# Nanobody design against a putative addiction module antidote protein

The target was a bacterial putative addiction module antidote protein, possibly just one domain of it.

Target sequence: MTLKTKPYEFAQHVETEEDIREYLTAFLEEDGAQGFIDALGHLAKKKGMTEVARSAGVSRQNLYRTLTANGNPSFVTVNKVVKALGCELVIA

Starting nanobody, numbered sequentially: QVQLQESGGGLVQPGGSLRLSCAASGDISSFLRPGWYRQSPGKQRELVATIFRSGNTMHVYSVKGRFTISRENAKNAWYLQMNSLKPEDTGVYYCHARPSPNDRSWGQGTQVTVSS

Modelled complex:
Amino acid sequence: MTLKTKPYEFAQHVETEEDIREYLTAFLEEDGAQGFIDALGHLAKKKGMTEVARSAGVSRQNLYRTLTANGNPSFVTVNKVVKALGCELVIA
Amino acid sequence: QVQLQESGGGLVQPGGSLRLSCAASGDISSFLRPGWYRQSPGKQRELVATIFRSGNTMHVYSVKGRFTISRENAKNAWYLQMNSLKPEDTGVYYCHARPSPNDRSWGQGTQVTVSS
């Protein structure tokens, strides 16, 4: 197993819902669930981990621990964070 | 079905530059994530760079600062400028896009070889 901690460079201007959706989708497609989690953590830190934790209704400590390289957040946590970033998960 | 055709590959010395072009058979303004993938010998195909509708881009970390993706909707094309090329960049480069969320289109590939 090859360790991947930051396979892709994030763009500097990810602020709109559309950009967030595109980034999360791209990482999911290319690196699977771990890529999605890595991207989610990056976006949460960029917006502000305290703000995201408050909006999502989860502890800041939980987000720092789970939304990092090799983290394993619960799906409930993932869904709450996605909503806090202004997006929704859907099955297409 | 949208068709994609790459051009601009070739043989180049380490430190050199190449510019890849992807020509699409139709309007690309609504395409999702036009981009470039590469496949090195013995490895799986990997995303190299993609450009979003907003203009924001995403590059694999190993090409940071060396490759730049761009798009030109008026010409139904997108490009990969590859600078400071290294032997490990050797591979077949494929252009890729999603003309709609449920569709993927791939080019046939162009060989890039970096060797002294």

All structures and outcomes here were predicted by computation, and none was measured.

## The CDRs and the target's acidic helix

The first step was R53Y+R98E. The binder's Arg53, in CDR2, had formed a salt bridge with the target's Glu18, and Arg98, in CDR3, with Glu29. The variant was predicted to lower affinity, so the start remained the working design. It had no reliable binding pose, perhaps because both swaps removed positive charge facing an acidic helix and one added negative charge.

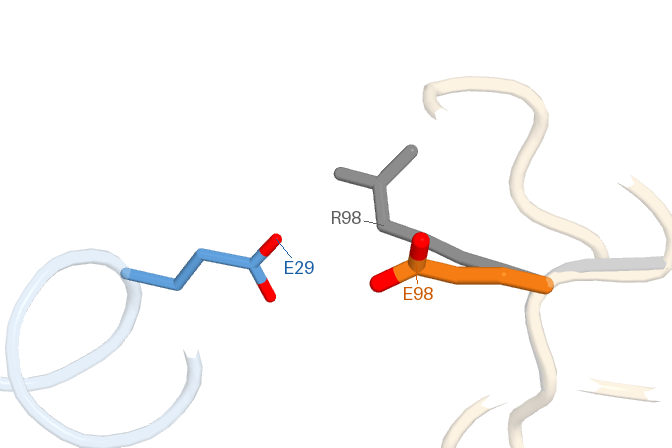
R98E near the target's Glu29, with the variant laid onto the earlier pose, the old side chain gray, the new one orange and target residues blue. In every panel, a dashed line is a polar contact in that particular model; the text goes by what most predictions agree on, which may be fewer bonds.

Next came F52N+H59R, both in CDR2. The binder's Phe52 had rested against the target's Glu22, Tyr23 and Ala26, while His59 hydrogen-bonded with Glu9, backbone to backbone. This yielded a binder expected to grip less firmly than the working design. Its placement was uncertain, but small, polar asparagine probably could not cover the helix as a phenyl ring did.

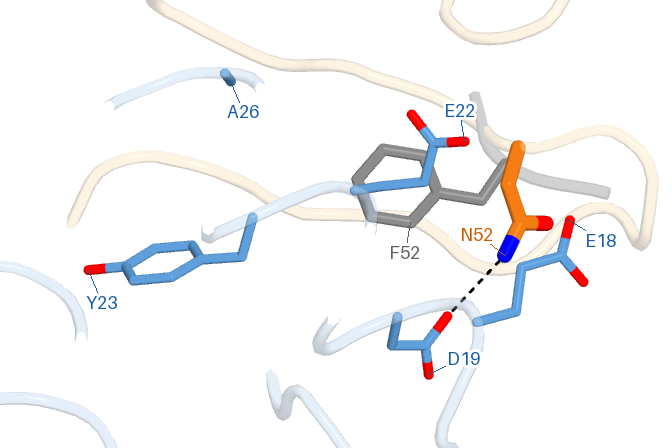
F52N beside the target's Glu22, Tyr23 and Ala26.

The binder was then altered by M58I+P101R+D103E. Its Met58, in CDR2, had touched the target's Tyr8, Ala26 and Phe27, whereas Pro101 and Asp103, in CDR3, had no steady partners. The predicted grip tightened, and this became the working design.

The binder's Ile58 lay against the target's Tyr8 and Tyr23, and Phe52 gained contact with Asp19. Glu103 found no steady partner, while Arg101 and Arg53 sat near the like-charged target Arg21. Stiffer, branched isoleucine may have suited the aromatic patch, although no swap was tested alone.

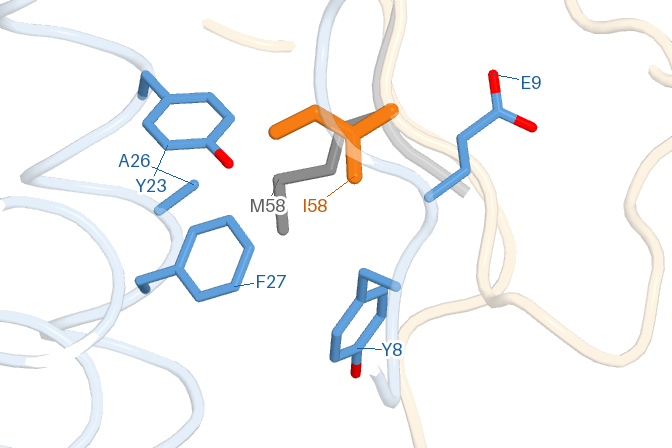
M58I among the target's Tyr8, Tyr23, Ala26 and Phe27.

L32E+R101P replaced the binder's Leu32, a CDR1 residue touching the target's Glu22, and restored proline where Arg101 had neighbored the target's Arg21. Predicted binding worsened sharply, and the swaps were dropped. No dependable pose emerged. Since the starting design had accommodated Pro101, the likelier problem was a new carboxylate beside Glu22.

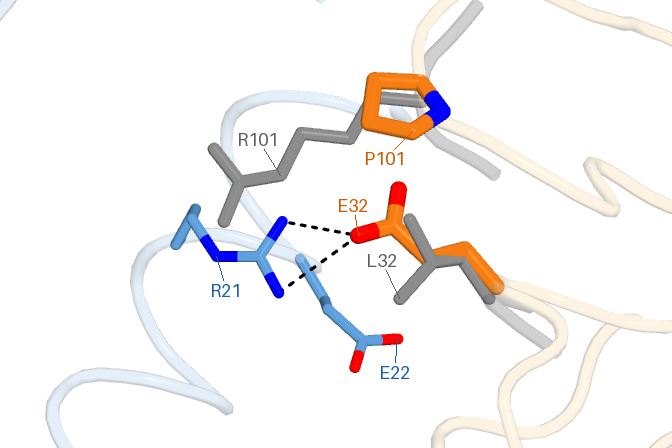
L32E+R101P near the target's Arg21 and Glu22.

R53M+S54E changed the binder's Arg53, paired with the target's Glu18, and Ser54, hydrogen-bonded to Asp19. For modelled binding, the pair was highly detrimental and was discarded. The complex could not be modelled with confidence. Trading a positive charge for a negative one beside acidic residues probably turned attraction into repulsion.

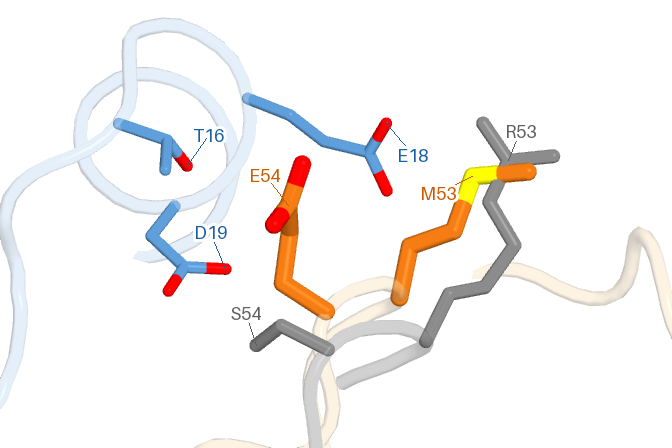
R53M+S54E near the target's Thr16, Glu18 and Asp19.

R33V+N56I+R98S spanned all the CDRs. The binder's Arg33 had lain along the helix, bridging the target's Glu22 and Glu29. Asn56 had hydrogen-bonded to Asp19 and the His13 backbone, and Arg98 had paired with Glu29. The variant was predicted to lower affinity greatly and was set aside. Its pose was unresolved, and none of the new side chains could have supplied the lost salt bridges.

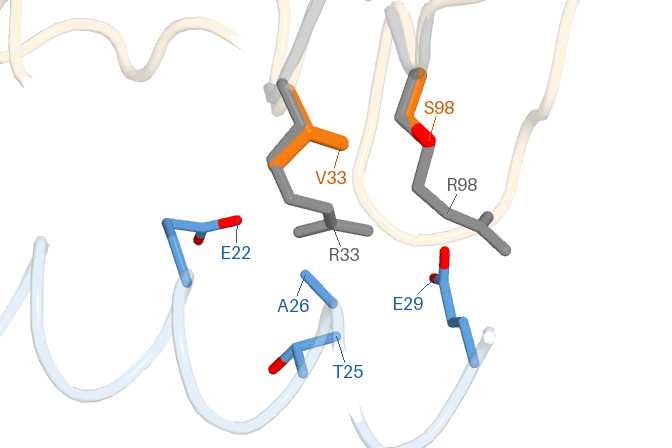
R33V and R98S facing the target's Glu22, Thr25, Ala26 and Glu29.

## CDR2 between the helix and the neighboring loop

F52W+R53K+I58Y kept each side chain's broad character. The binder's Phe52 had covered the target's Asp19, Glu22 and Tyr23, Arg53 had paired with Glu18, and Ile58 had met Tyr8 and Tyr23. The resulting binder was expected to grip far less firmly and was not kept. No clear pose was found. The larger rings may have crowded the interface, and lysine lacks arginine's broad hydrogen-bonding head.

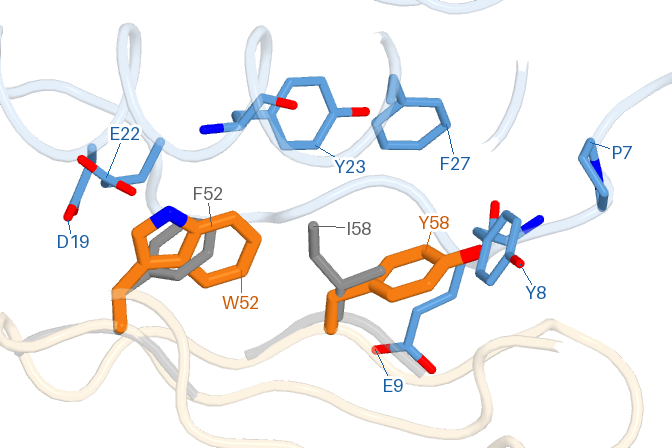
F52W and I58Y near the target's Tyr8, Glu22, Tyr23 and Phe27.

The binder next received F52H+S54Y+N56H. Its Phe52 had sat on the target's helix, Ser54 and Asn56 had hydrogen-bonded to Asp19, and Asn56 had also reached the His13 backbone. The computed grip loosened greatly, leaving the working design unchanged. The binder's position was uncertain, but rigid rings at 54 and 56 may have disturbed those polar contacts.

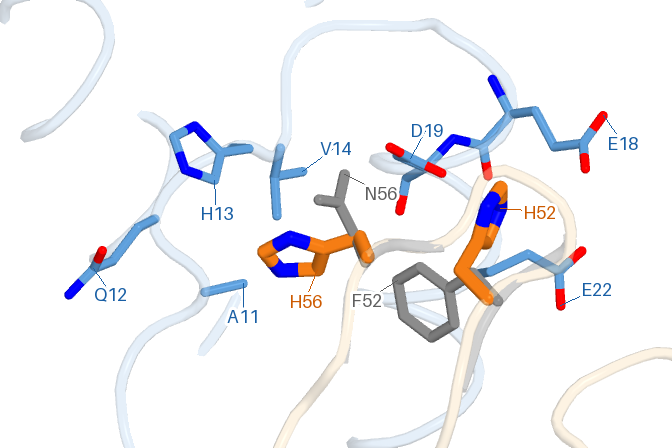
F52H and N56H near the target's His13, Asp19 and Glu22.

F52M+N56H+T57S revisited the binder's Phe52, on the helix, and Asn56, at the target's His13 and Asp19. It also changed Thr57, which had only grazed the target's Ala11. Predicted binding became much worse, and the set was abandoned. No trustworthy pose resulted. Methionine offered no flat face, and histidine may have fitted the loop poorly.

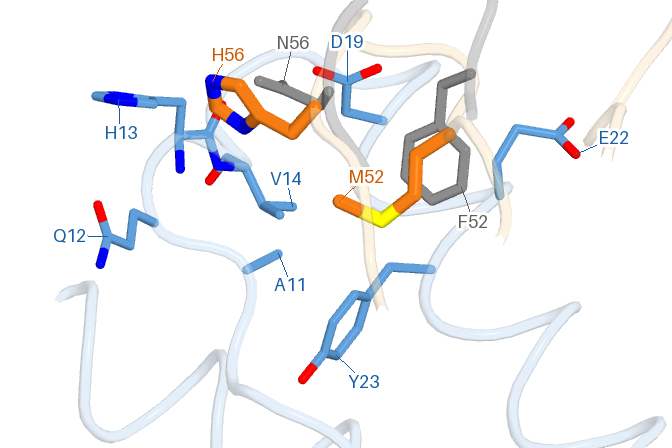
F52M and N56H near the target's His13, Asp19 and Tyr23.

## The charged and apolar faces of the helix

R53Y+R98V+R101H removed the binder arginines paired with the target's Glu18 and Glu29, along with the one near Arg21. As far as computed binding went, this was severely detrimental, and it was rejected. Without a credible pose the cause stayed uncertain, but the lost attraction probably outweighed any relief of repulsion at Arg21.

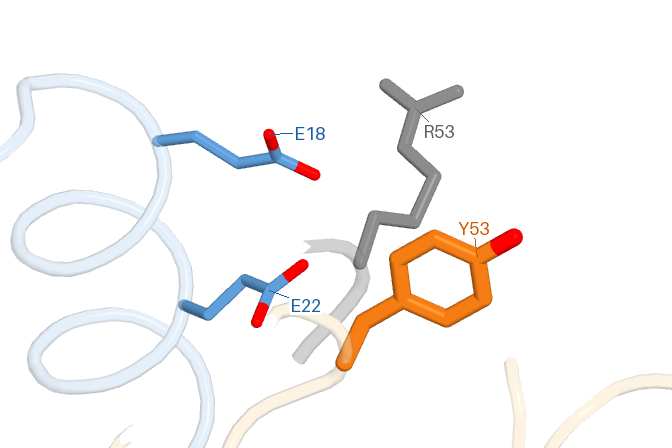
R53Y near the target's Glu18 and Glu22.

F52I+R53L put aliphatic side chains where the binder's Phe52 had met the target's Asp19, Glu22 and Tyr23 and Arg53 had bridged to Glu18. The variant was predicted to have far lower affinity and went no further. Its docking was unreliable. Hydrophobicity apparently could not substitute for a ring and a charge together.

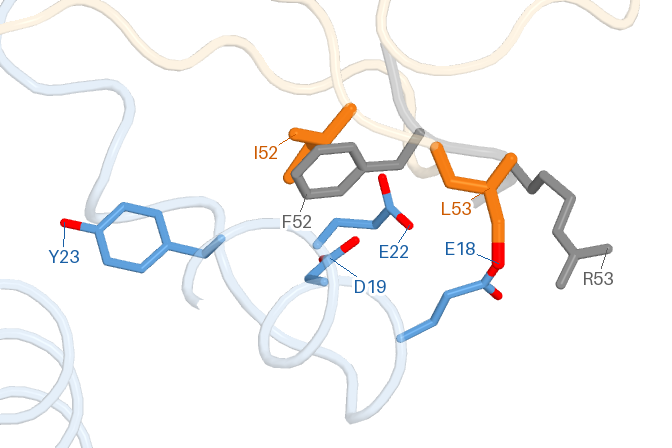
F52I+R53L beside the target's Glu18, Asp19, Glu22 and Tyr23.

F52L+R101G+R104K changed the binder's Phe52 on the helix, Arg101 near the target's Arg21, and Arg104, which had brushed Glu29. This yielded a binder modelled as gripping much less firmly, so the working design stood. No pose was convincing. Losing the ring was a plausible cause, though glycine could also have made CDR3 too flexible.

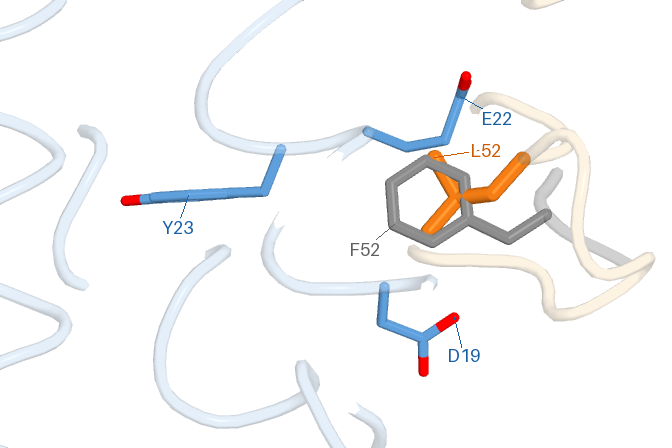
F52L against the target's Asp19, Glu22 and Tyr23.

The binder was then altered by L32K+R33Y+F52H. All the old residues had touched the target's Glu22, with Arg33 forming salt bridges to it and to Glu29. The predicted grip loosened markedly, and the swaps were left behind. The pose was again doubtful. Lys32 apparently did not make up for losing Arg33 and Phe52, suggesting that placement mattered as well as net charge.

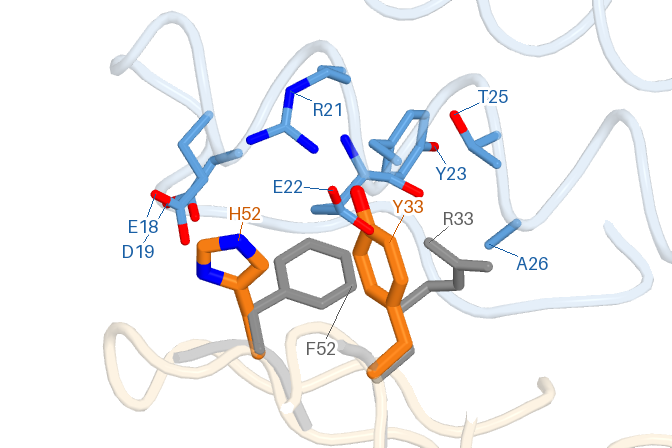
R33Y and F52H near the target's Glu22, Tyr23 and Ala26.

## CDR2 along the target's N-terminal stretch

P34K+N56D+T57K followed. The binder's Pro34, in CDR1, had no steady contact, Asn56 had hydrogen-bonded to the target's Asp19 and His13 backbone, and Thr57 had skimmed Ala11. Predicted binding improved, making this the working design.

The pose shifted. The binder's Asp56 no longer bonded to the target's Asp19, but lay against Ala11 and His13 and hydrogen-bonded to the backbone of Gln12 and His13. A carboxylate accepts hydrogen bonds well from backbone amides, which may explain the fit. The binder's Arg53 gained a salt bridge to Asp19 and moved clear of Arg21, Leu32 reached Glu18, and Phe52 exchanged Asp19 for Ala26, while Tyr37 stopped packing against Glu30. Lys57 only just reached the target's Glu9 and Lys34 had no steady partner, though either could have encouraged the shift.

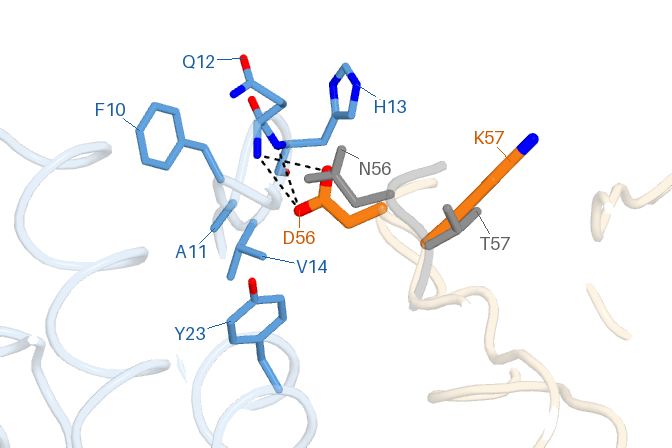
N56D and T57K near the target's Ala11, Gln12, His13 and Val14, with the old binder laid onto the new pose.

Then came S54R+I58A. In the shifted pose, the binder's Ser54 had touched the target's His13 and Val14, and Ile58 had touched Phe27. For modelled binding the pair was beneficial, and it was carried forward.

The binder's Arg54 stayed against His13 and formed a salt bridge with Asp19, while Ala58 kept the Phe27 contact. The binder's Phe52 also reached Phe27, and Lys57 settled against the target's Tyr8 with a backbone-to-backbone hydrogen bond. Arginine probably supplied the charge that glutamate and tyrosine had not, and alanine may have allowed a closer approach. Their contributions could not be separated.

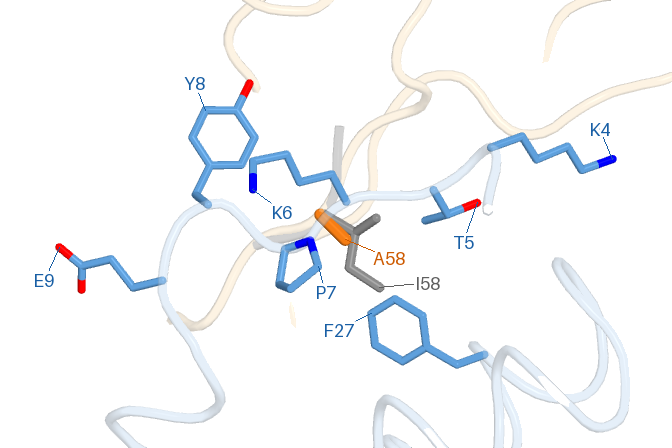
I58A near the target's Tyr8, Glu9 and Phe27.

## The helix and the strand

R53T+R98L replaced the binder's Arg53, now bridging the target's Glu18 and Asp19, and Arg98, now paired with Glu22. The variant was predicted to lower affinity steeply and was not adopted. It lacked a well-defined pose, consistent with the acidic helix still needing positive partners after the shift.

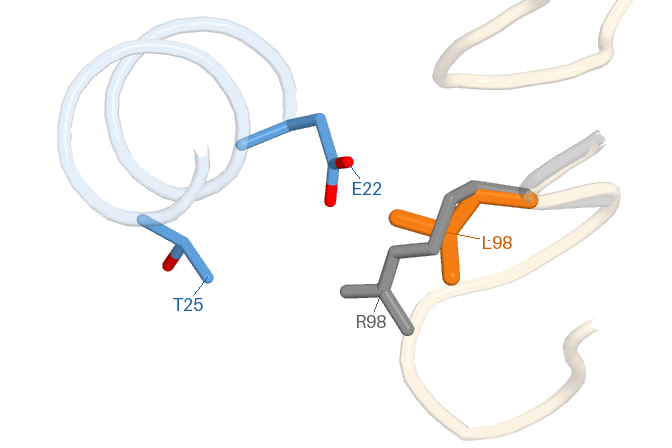
R98L near the target's Glu22 and Thr25.

F52W+H59Y changed the binder's Phe52, nestled against the target's Glu22, Tyr23, Ala26 and Phe27, and His59, which had touched Tyr8 and hydrogen-bonded to the Lys6 backbone. This binder was expected to grip far less firmly, and the working design was retained. No secure placement emerged. Tryptophan may have been too bulky, or tyrosine may have upset the pairing with the strand.

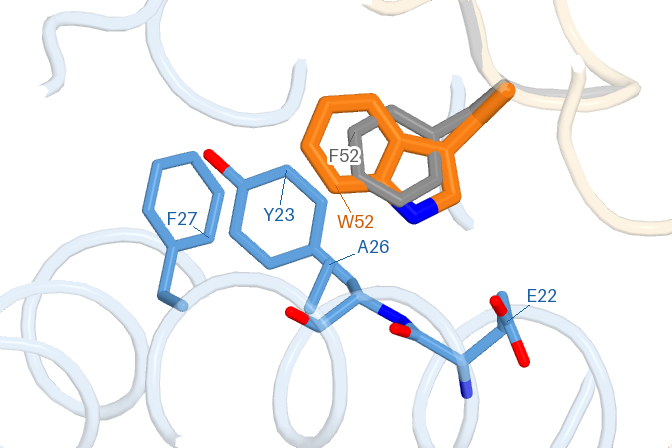
F52W beside the target's Glu22, Tyr23, Ala26 and Phe27.

## What the predictions favor

The best design carried P34K+S54R+N56D+T57K+I58A+P101R+D103E. It was predicted to bind far better than the start, with a confidently modelled interface.

Final sequence: QVQLQESGGGLVQPGGSLRLSCAASGDISSFLRKGWYRQSPGKQRELVATIFRRGDKAHVYSVKGRFTISRENAKNAWYLQMNSLKPEDTGVYYCHARPSRNERSWGQGTQVTVSS

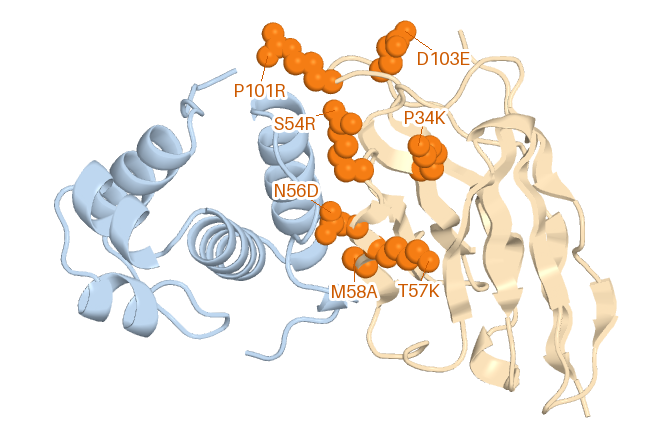
The whole final complex, with the target pale blue, the binder pale orange and side chains that differ from the start as orange spheres.

The predictions favored arginines facing the target's acidic helix. The binder's Arg33 paired with Glu22 and Glu29, Arg53 with Glu18 and Asp19, Arg54 with Asp19, Arg98 with Glu22, and Arg104 with Glu29. Between these charges, they favored phenylalanine at binder position 52, covering the target's Tyr23, Ala26 and Phe27, with a small apolar residue at 58.

Away from the helix, the target mainly offered backbone. Aspartate at binder position 56 suited the loop from Gln12 to Val14, while the backbones of the binder's Lys57, His59 and Tyr61 paired with the target's Tyr8, Lys6 and Lys4, respectively.

The predictions argued against replacing the binder's Phe52, removing Arg33, Arg53 or Arg98, adding acids at 32, 54 or 98, and placing rings at 54, 56 or 58. Every step combined swaps, so these remain patterns across variants, with no single residue's effect isolated.